# Mutating a minibinder against a dioxygenase LigA domain

The target is a bacterial extradiol ring-cleavage dioxygenase LigAB LigA subunit domain-containing protein.

Target sequence: MSQYQLSRLLRDIARDAETARRCHTELPAVLENYNLDEAEKDAVKNWSIPALYDMGINPLLLLTSSMAMGTDIRAYSAALKEKRSS

Starting binder: DDVEDLRQLLKRVEKMDDLDPEDAIAFLEALAEAVPSYVKDPERRREAERRFKELLKIAKNSGSKSEVRRELIRFLEAELRQLEEAAAQ

The two are predicted to dock like this:
Amino acid sequence: MSQYQLSRLLRDIARDAETARRCHTELPAVLENYNLDEAEKDAVKNWSIPALYDMGINPLLLLTSSMAMGTDIRAYSAALKEKRSS
Amino acid sequence: DDVEDLRQLLKRVEKMDDLDPEDAIAFLEALAEAVPSYVKDPERRREAERRFKELLKIAKNSGSKSEVRRELIRFLEAELRQLEEAAAQ
Repeated sequence: MSQYQLSRLLRDIARDAETARRCHTELPAVLENYNLDEAEKDAVKNWSIPALYDMGINPLLLLTSSMAMGTDIRAYSAALKEKRSS
Repeated sequence: DDVEDLRQLLKRVEKMDDLDPEDAIAFLEALAEAVPSYVKDPERRREAERRFKELLKIAKNSGSKSEVRRELIRFLEAELRQLEEAAAQ
């Protein structure tokens, strides 16, 4: 389990436009710098908001890194609303 | 880490007038989920939750993005100042 590493990646994405850009163009190379398990890699590869949320990523970090990645904010909000629906 | 996370959020809020109305509302909904969870004091957290409900009503009913943006910036700057003071102690 490498939640610290996942958070470090997302923080780098949120803070550094070059890292966000490289996630779109050479994601495997970016991931080599982090010790992530397969579930974490899959969540990042698909940028799955529900999966990242369920892994315990801080909601503010998830929002800011998602915006840096260019996530459609309406899709982001809808994904989290679905998790809140019981 | 909280300080820098809030600084990054503030940069996004400063640009929210560039969003179309539906995107601005979705952004506010995301903030309402994210920001109160950073407020440690239970009383201030409840106040933050109330404030986000009010801001959502303003955005949905009147569409005044500039009023919402201004109030968000004021709130976030106050929270950032609180976190910076706590870190300095």

All structures and binding effects here are computed, not measured, and may be mistaken.

## 1. Ala26Glu

Binder Ala26, in helix 2, rests against target Ile73 and Arg74. What happens with glutamate there?

Result: The modelled interface deteriorates. Glu26 leaves those residues for a hydrogen bond to target Ser77 and a salt bridge to Lys81, while binder Glu29 loses its own bond to Ser77. The new polar contacts probably compete with existing ones while sacrificing close packing.

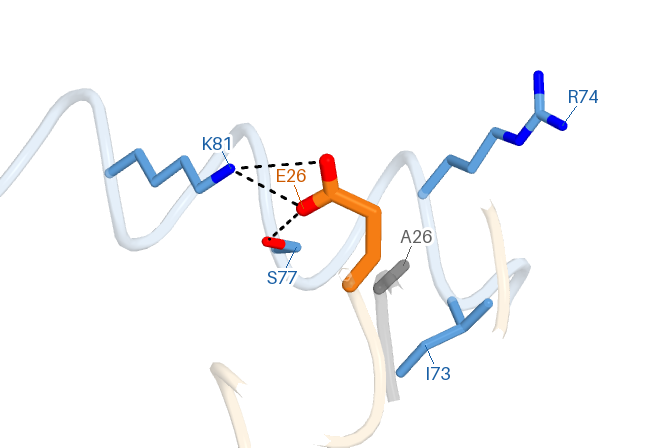
Ala26Glu beside target Ile73, Arg74, Ser77 and Lys81, with the old side chain gray, the new one orange and target residues blue. These views use one predicted model apiece and draw its polar contacts as dashes; the text follows the consensus of the predictions, so the two can differ.

## 2. Leu56Lys

Binder Leu56, in helix 3, has no lasting contact with the target. How does lysine compare?

Result: This candidate comes out ahead in the prediction and becomes the running best. Lys56 makes no steady contact either, but binder Leu9 shifts from target Leu60 to Leu63 and Met67, and binder Arg12 gains a hydrogen bond to the target's Ala14 backbone. The benefit seems indirect, perhaps from how helix 1 settles.

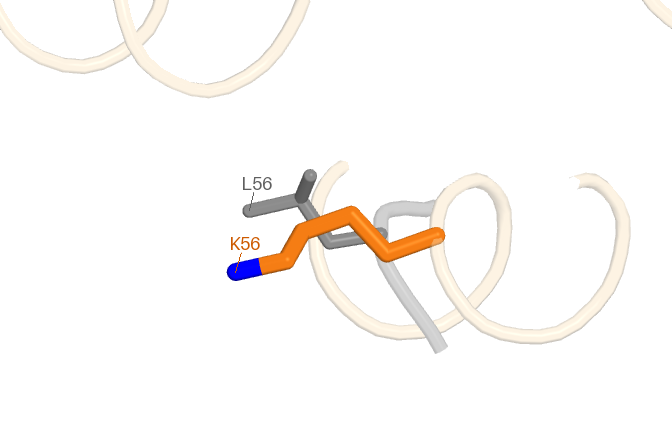
Leu56Lys, with no target residue near enough to draw.

## 3. Gln8Asn

In helix 1, binder Gln8 lies against target Arg15. Does a shorter amide change anything?

Result: The prediction is about level, and Gln8 stays. Asn8 trades the Arg15 contact for a hydrogen bond to the target's Ala14 backbone, apparently an even exchange.

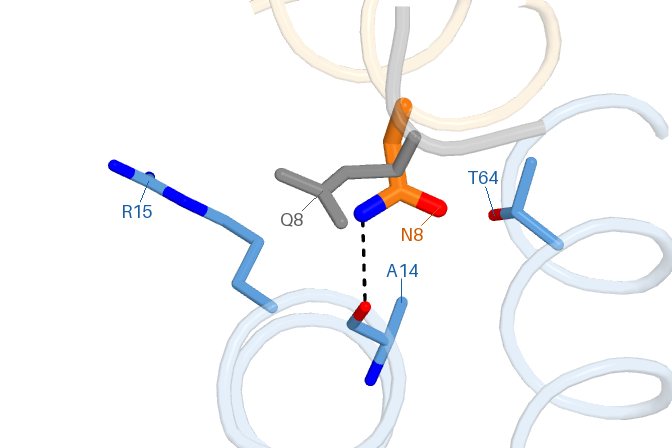
Gln8Asn with target Ala14, Arg15 and Thr64.

## 4. Asp20Pro + Phe27Val

Binder Asp20, in a loop, forms a salt bridge with target Arg74, and Phe27 in helix 2 covers target Met67 and Ile73. How do proline and valine fare?

Result: The pair falls behind in the prediction. Pro20 makes no steady contact, and Val27 reaches only Ile73. Losing the charge pairing or the aromatic ring's reach could each be responsible.

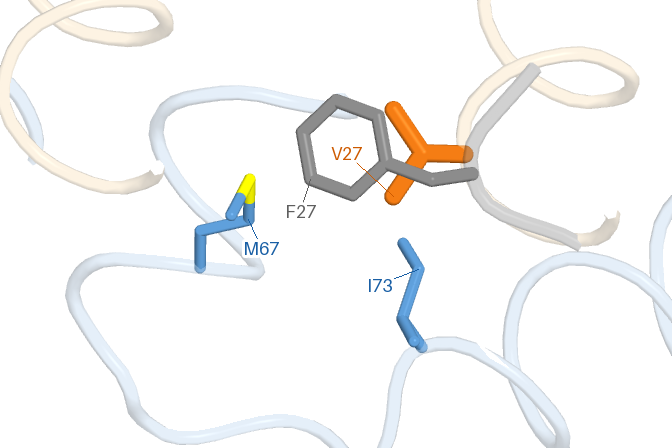
Phe27Val with target Met67 and Ile73.

## 5. Ser37His

Binder Ser37, in helix 2, hydrogen-bonds to target Asn58. What does histidine do in its place?

Result: The modelled interface holds about steady, so serine remains. His37 gives up the bond and leans on target Pro59, which may offset the loss.

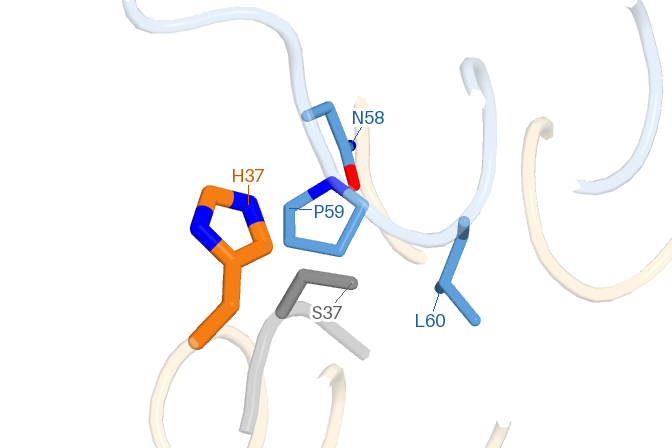
Ser37His near target Asn58, Pro59 and Leu60.

## 6. Arg12Leu + Ser66Lys

Binder Arg12, in helix 1, touches target Met67 and Ala68 and hydrogen-bonds to the Ala14 backbone. Ser66, in helix 4, has no steady target contact. What follows when both change?

Result: The modelled interface improves, and both mutations join the running best. Leu12 drops the hydrogen bond but keeps Met67 and Ala68, Lys66 stays off the target, and binder Ser37 gains contact with target Pro59. Leucine plausibly suits that nonpolar patch better than a charged side chain, although neither mutation is tested alone.

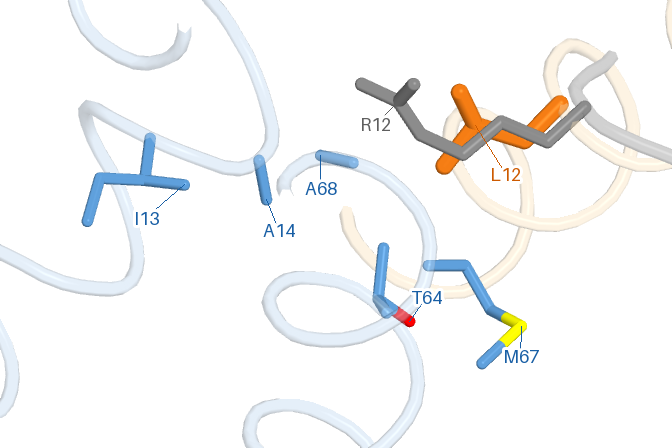
Arg12Leu among target Ile13, Ala14, Thr64, Met67 and Ala68.

## 7. Ala34Ile

Binder Ala34, in helix 2, sits against target Pro59 and Leu60. What is the effect of a larger hydrophobic side chain?

Result: The modelled interface deteriorates sharply. Ile34 adds target Leu63, but binder Leu9 loses Leu63 and Met67, and binder Asp5 loses its backbone hydrogen bond to target Thr64. The branched side chain probably crowds helix 1 out of position.

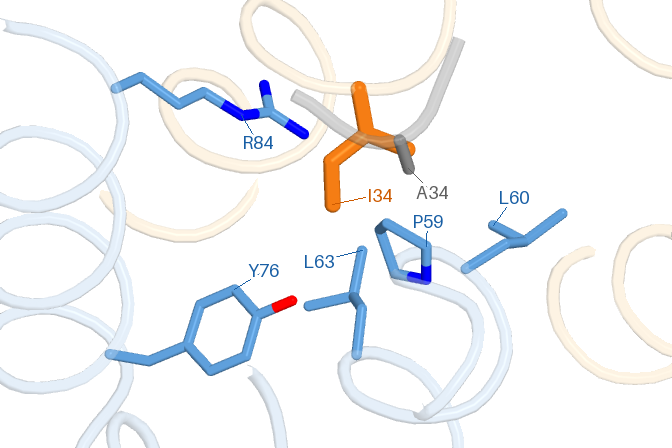
Ala34Ile with target Pro59, Leu60, Leu63, Tyr76 and Arg84.

## 8. Leu9Tyr

Binder Leu9, in helix 1, nestles against target Leu63, Thr64 and Met67. How does tyrosine compare?

Result: This candidate comes out far behind, and the prediction finds no reliable way to place it on the target. With no contacts to inspect, one can only suggest that a bulky ring with a polar tip fits this largely nonpolar site poorly.

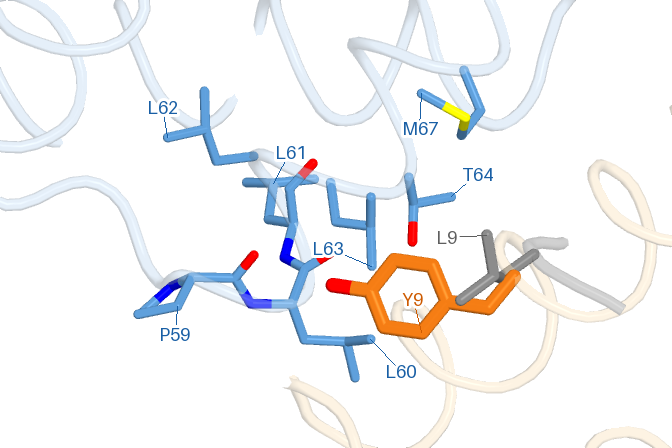
Leu9Tyr laid onto the earlier design's pose, near target Leu60, Leu63, Thr64 and Met67.

## 9. Ala30Leu

In helix 2, binder Ala30 meets target Leu63 and Tyr76. What happens with leucine?

Result: The prediction puts it far behind the running best. Leu30 keeps both partners and adds target Ser77, but binder Glu33 loses target Leu80, and the hydrogen bonds from binder Asp5 to Thr64 and from Ser37 to Asn58 disappear. Such scattered losses suggest that the extra bulk props the helices away from the target.

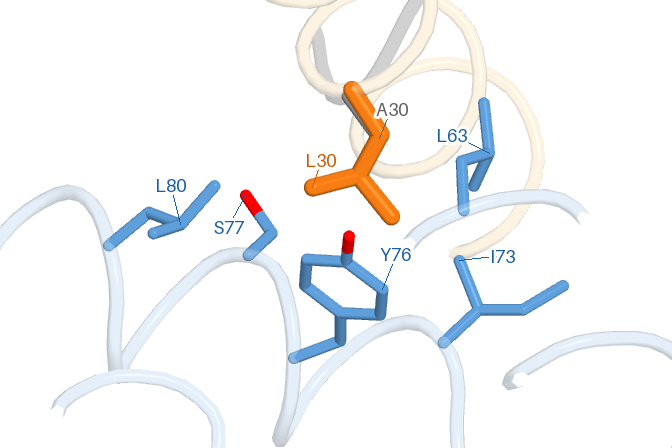
Ala30Leu among target Leu63, Ile73, Tyr76, Ser77 and Leu80.

## 10. Gln8Asn

Binder Gln8 still lies against target Arg15. How does asparagine fare now that the running best carries Leu12 and Lys66?

Result: The modelled interface improves, and Asn8 is carried forward. It touches target Ala14 and Arg15, while binder Glu4 forms a salt bridge with Arg15 and reaches Arg11, and binder Asp5 meets target Leu61. The shorter side chain may let helix 1 sit better once Arg12 is gone. Candidate 3 was level with the same mutation, so context appears to matter.

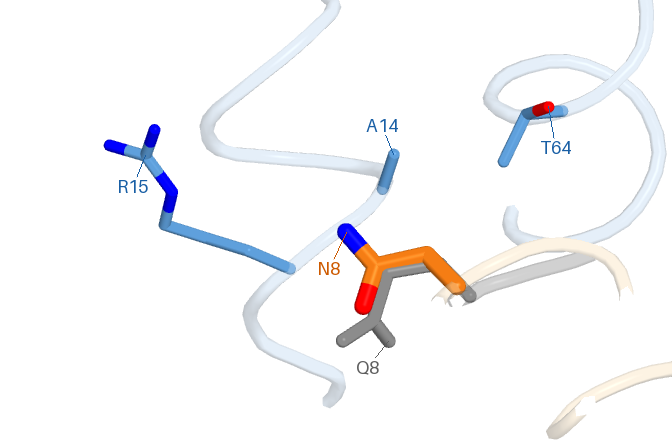
Gln8Asn alongside target Ala14, Arg15 and Thr64.

## 11. Ala34Ser + Ser37Trp

Binder Ala34 touches target Pro59 and Leu60. Ser37 now contacts Pro59 and hydrogen-bonds to Asn58 and the Leu60 backbone. What do serine and tryptophan do at these positions?

Result: Together they come out behind in the prediction. Ser34 keeps alanine's contacts and adds a hydrogen bond to the Pro59 backbone, while Trp37 retains only Pro59. Binder Asp2 picks up target Asn58. The lost bonds at position 37 may matter, but this pair cannot apportion the cost.

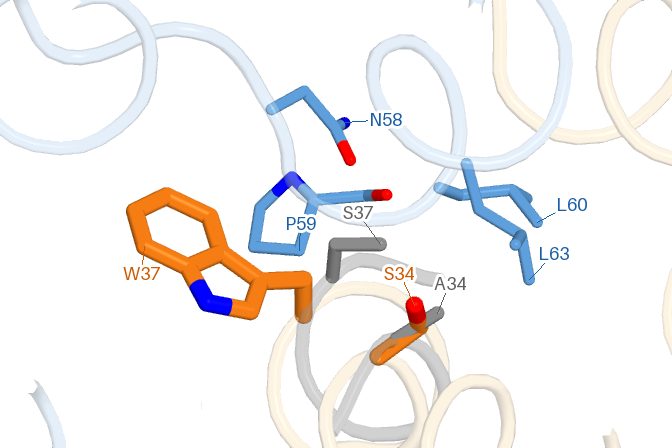
Ala34Ser + Ser37Trp with target Asn58, Pro59, Leu60 and Leu63.

## 12. Ile73Val

The binder's own Ile73, in helix 4, makes no persistent contact with the target. Does trimming it to valine matter?

Result: The prediction scarcely moves, and isoleucine stays. Val73 is also off the interface, consistent with a conservative change having little effect there.

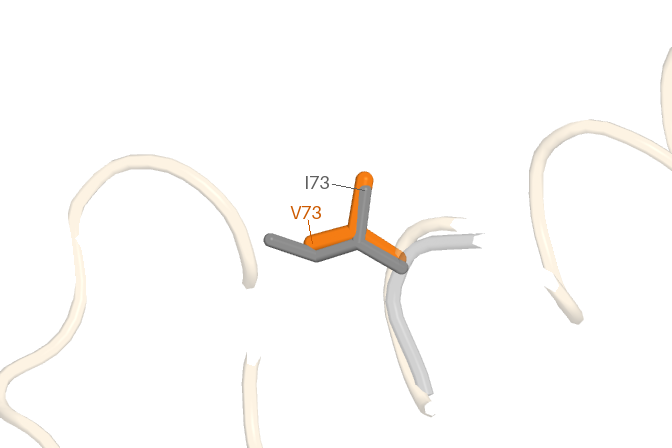
Binder Ile73Val, with no target residue close enough to show.

## 13. Ala26Thr + Ser37Trp

Binder Ala26 rests on target Ile73 and Arg74, while Ser37 engages target Asn58, Pro59 and Leu60. How does this pair of larger residues fare?

Result: The modelled interface deteriorates. Thr26 keeps only Ile73, and Trp37 touches Asn58 and Pro59 without serine's hydrogen bonds. Binder Glu29 also loses its bond to target Ser77, as it did with Glu26. Threonine may disturb its neighbors, but its share of the decline is unclear.

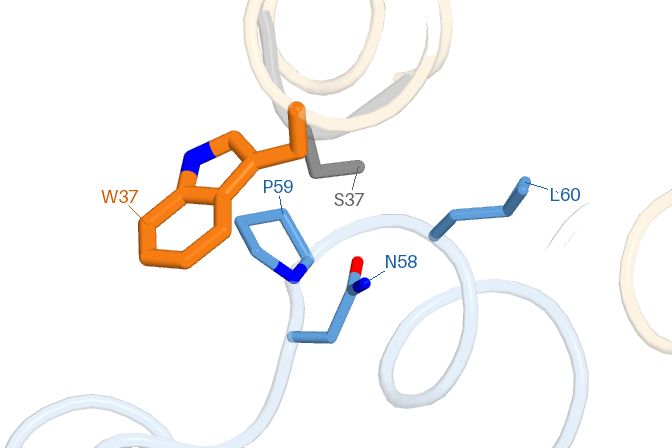
Ser37Trp beside target Asn58, Pro59 and Leu60.

## 14. Ser37Trp

Binder Ser37 touches target Pro59 and bonds to Asn58 and the Leu60 backbone. What does tryptophan do by itself?

Result: It comes out behind in the prediction, so it could account for the declines of candidates 11 and 13. Trp37 lies against Asn58 and Pro59, and binder Asp2 bonds to Asn58 instead. The large ring apparently fails to repay serine's lost hydrogen bonds. The smaller histidine was tolerated, though at a stage when serine was less engaged.

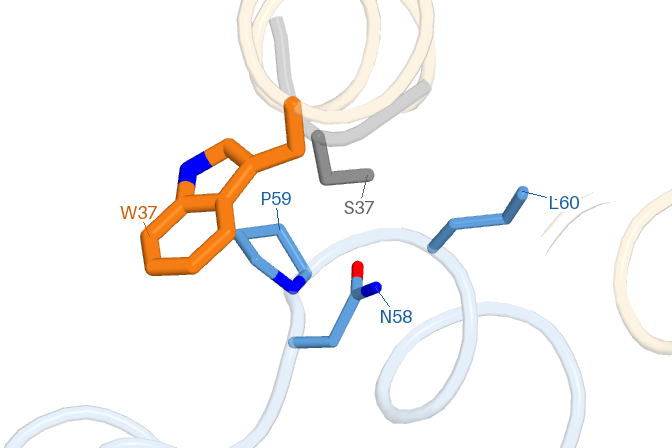
Ser37Trp alone, with target Asn58, Pro59 and Leu60.

## 15. Asp23Glu

Binder Asp23, in helix 2, touches target Ile73 and forms a salt bridge with Arg74, but lies near the likewise negative target Asp72. What changes with a longer acid?

Result: The prediction is essentially unchanged, and Asp23 is kept. Glu23 avoids Asp72 and touches Ile73 and Arg74, but neither it nor binder Asp20 retains a salt bridge to Arg74. Reduced repulsion and reduced attraction may cancel.

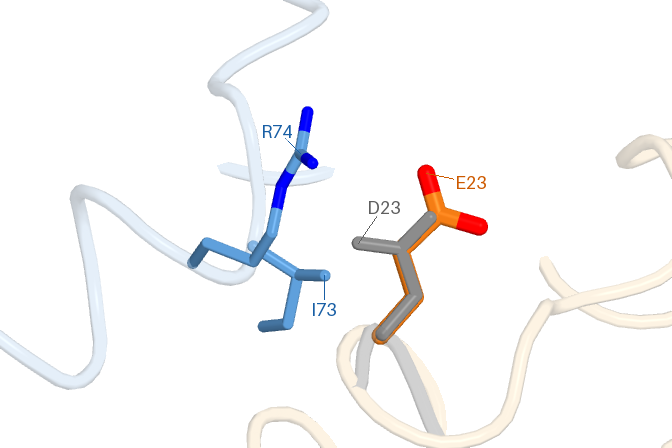
Asp23Glu with target Ile73 and Arg74.

## 16. Leu9Gln

Binder Leu9 now lies against target Leu63 and Thr64. How does a polar side chain of similar size compare?

Result: The modelled interface deteriorates greatly. Gln9 hydrogen-bonds to Thr64 and touches target Leu60 but leaves Leu63. Binder Asp5 and Ser37 lose their backbone-mediated bonds to Thr64 and Leu60, respectively. Taken with the tyrosine result, this suggests the site needs both leucine's shape and its nonpolar character.

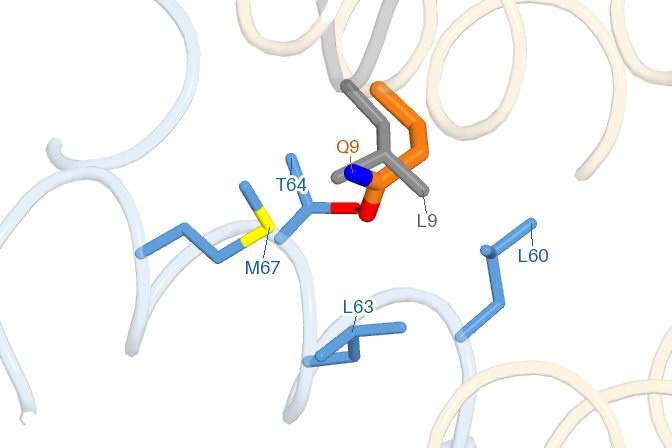
Leu9Gln among target Leu60, Leu63, Thr64 and Met67.

## 17. Leu31Met + Ala34Ser

In helix 2, binder Leu31 touches target Leu63, and Ala34 touches target Pro59 and Leu60. What do methionine and serine bring?

Result: The prediction places this candidate behind the running best. Both residues keep their partners, and Ser34 again bonds to the Pro59 backbone, so the contacts do not explain the decline. Burying a hydroxyl or ordering a flexible methionine could carry a cost, but neither mutation is isolated.

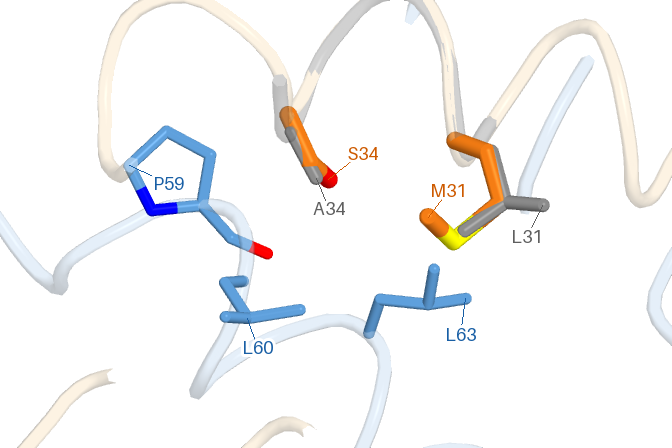
Leu31Met + Ala34Ser with target Pro59, Leu60 and Leu63.

## 18. Asp1Trp

Binder Asp1, at the start of the chain, only grazes target Arg11. What happens with tryptophan there?

Result: The candidate falls far behind, with no dependable bound arrangement predicted. So slight a contact does not explain so large a loss. Removing negative charge near Arg11, or adding bulk at the end of helix 1, may contribute.

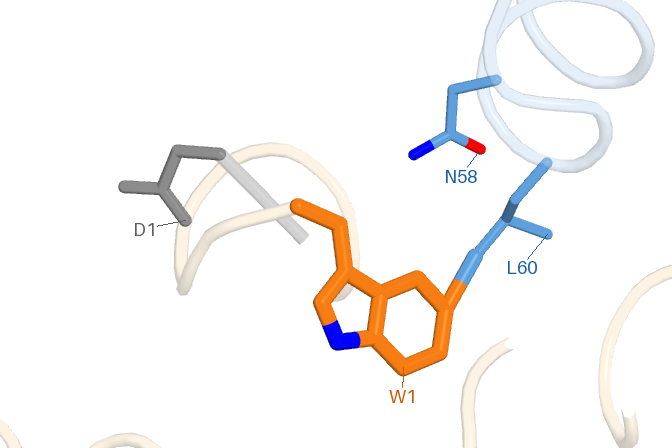
Asp1Trp near target Asn58 and Leu60.

## 19. Lys11Arg + Glu71Arg

Neither binder Lys11, in helix 1, nor Glu71, in helix 4, contacts the target steadily. Does arginine at both positions make a difference?

Result: The modelled interface stays about the same, and neither mutation is kept. Binder Arg11 gains a hydrogen bond to the target's Ala14 backbone, while Arg71 remains off the interface. As in candidate 3, bonding to Ala14 brings no evident advantage.

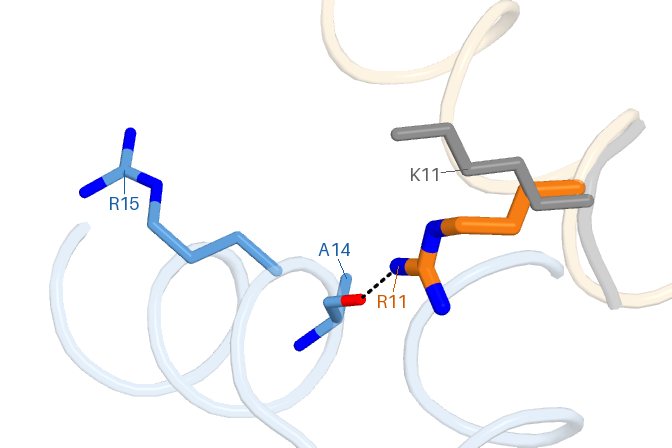
Lys11Arg with target Ala14 and Arg15.

## What this target wants from a binder

The best design overall is candidate 10, which carries Gln8Asn + Arg12Leu + Leu56Lys + Ser66Lys. It comes out far ahead of the starting binder in the prediction, with a confidently modelled interface.

Final binder: DDVEDLRNLLKLVEKMDDLDPEDAIAFLEALAEAVPSYVKDPERRREAERRFKELKKIAKNSGSKKEVRRELIRFLEAELRQLEEAAAQ

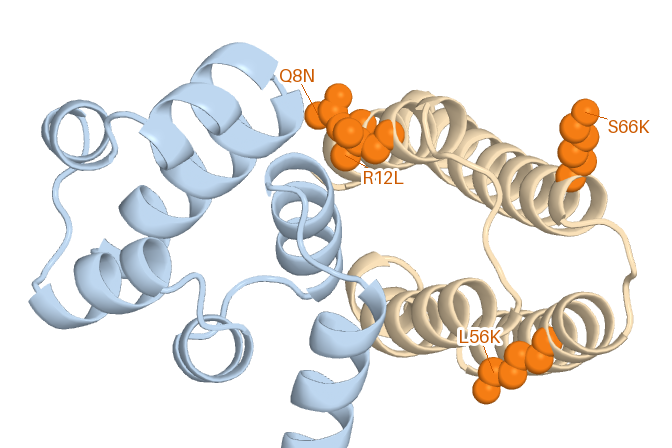
The whole final complex, with the target pale blue, the binder pale orange and side chains that differ from the start as orange spheres.

The predictions favor a close-fitting nonpolar center on binder helices 1 and 2. Leu9 meets target Leu63 and Thr64, Leu12 and Phe27 cover target Met67, Leu31 adds to Leu63, and Leu6 and Tyr38 lie against target Leu60. Small side chains are favored where helix 2 approaches closely: alanine at 30 and 34 especially, and also at 26.

Around this center, the modelled binder offers acids to the target's positive charges. Binder Glu4 and Asp5 pair with Arg15 and Arg11, binder Asp20, Glu22 and Asp23 with Arg74, Glu29 with Lys81, and Glu33 with Arg84. Short polar residues suit the edges, with Ser37 bonding to target Asn58 and the Leu60 backbone, and Asn8 favored in the design carrying Leu12. Lys56 helps the prediction without steadily touching the target, while the contribution of Lys66 is unresolved.

The predictions disfavor extra bulk at binder positions 30 and 34, tyrosine or glutamine at 9, glutamate at 26, and tryptophan at 1 or 37. A new contact tends not to pay when it displaces the packing and hydrogen bonds already in place.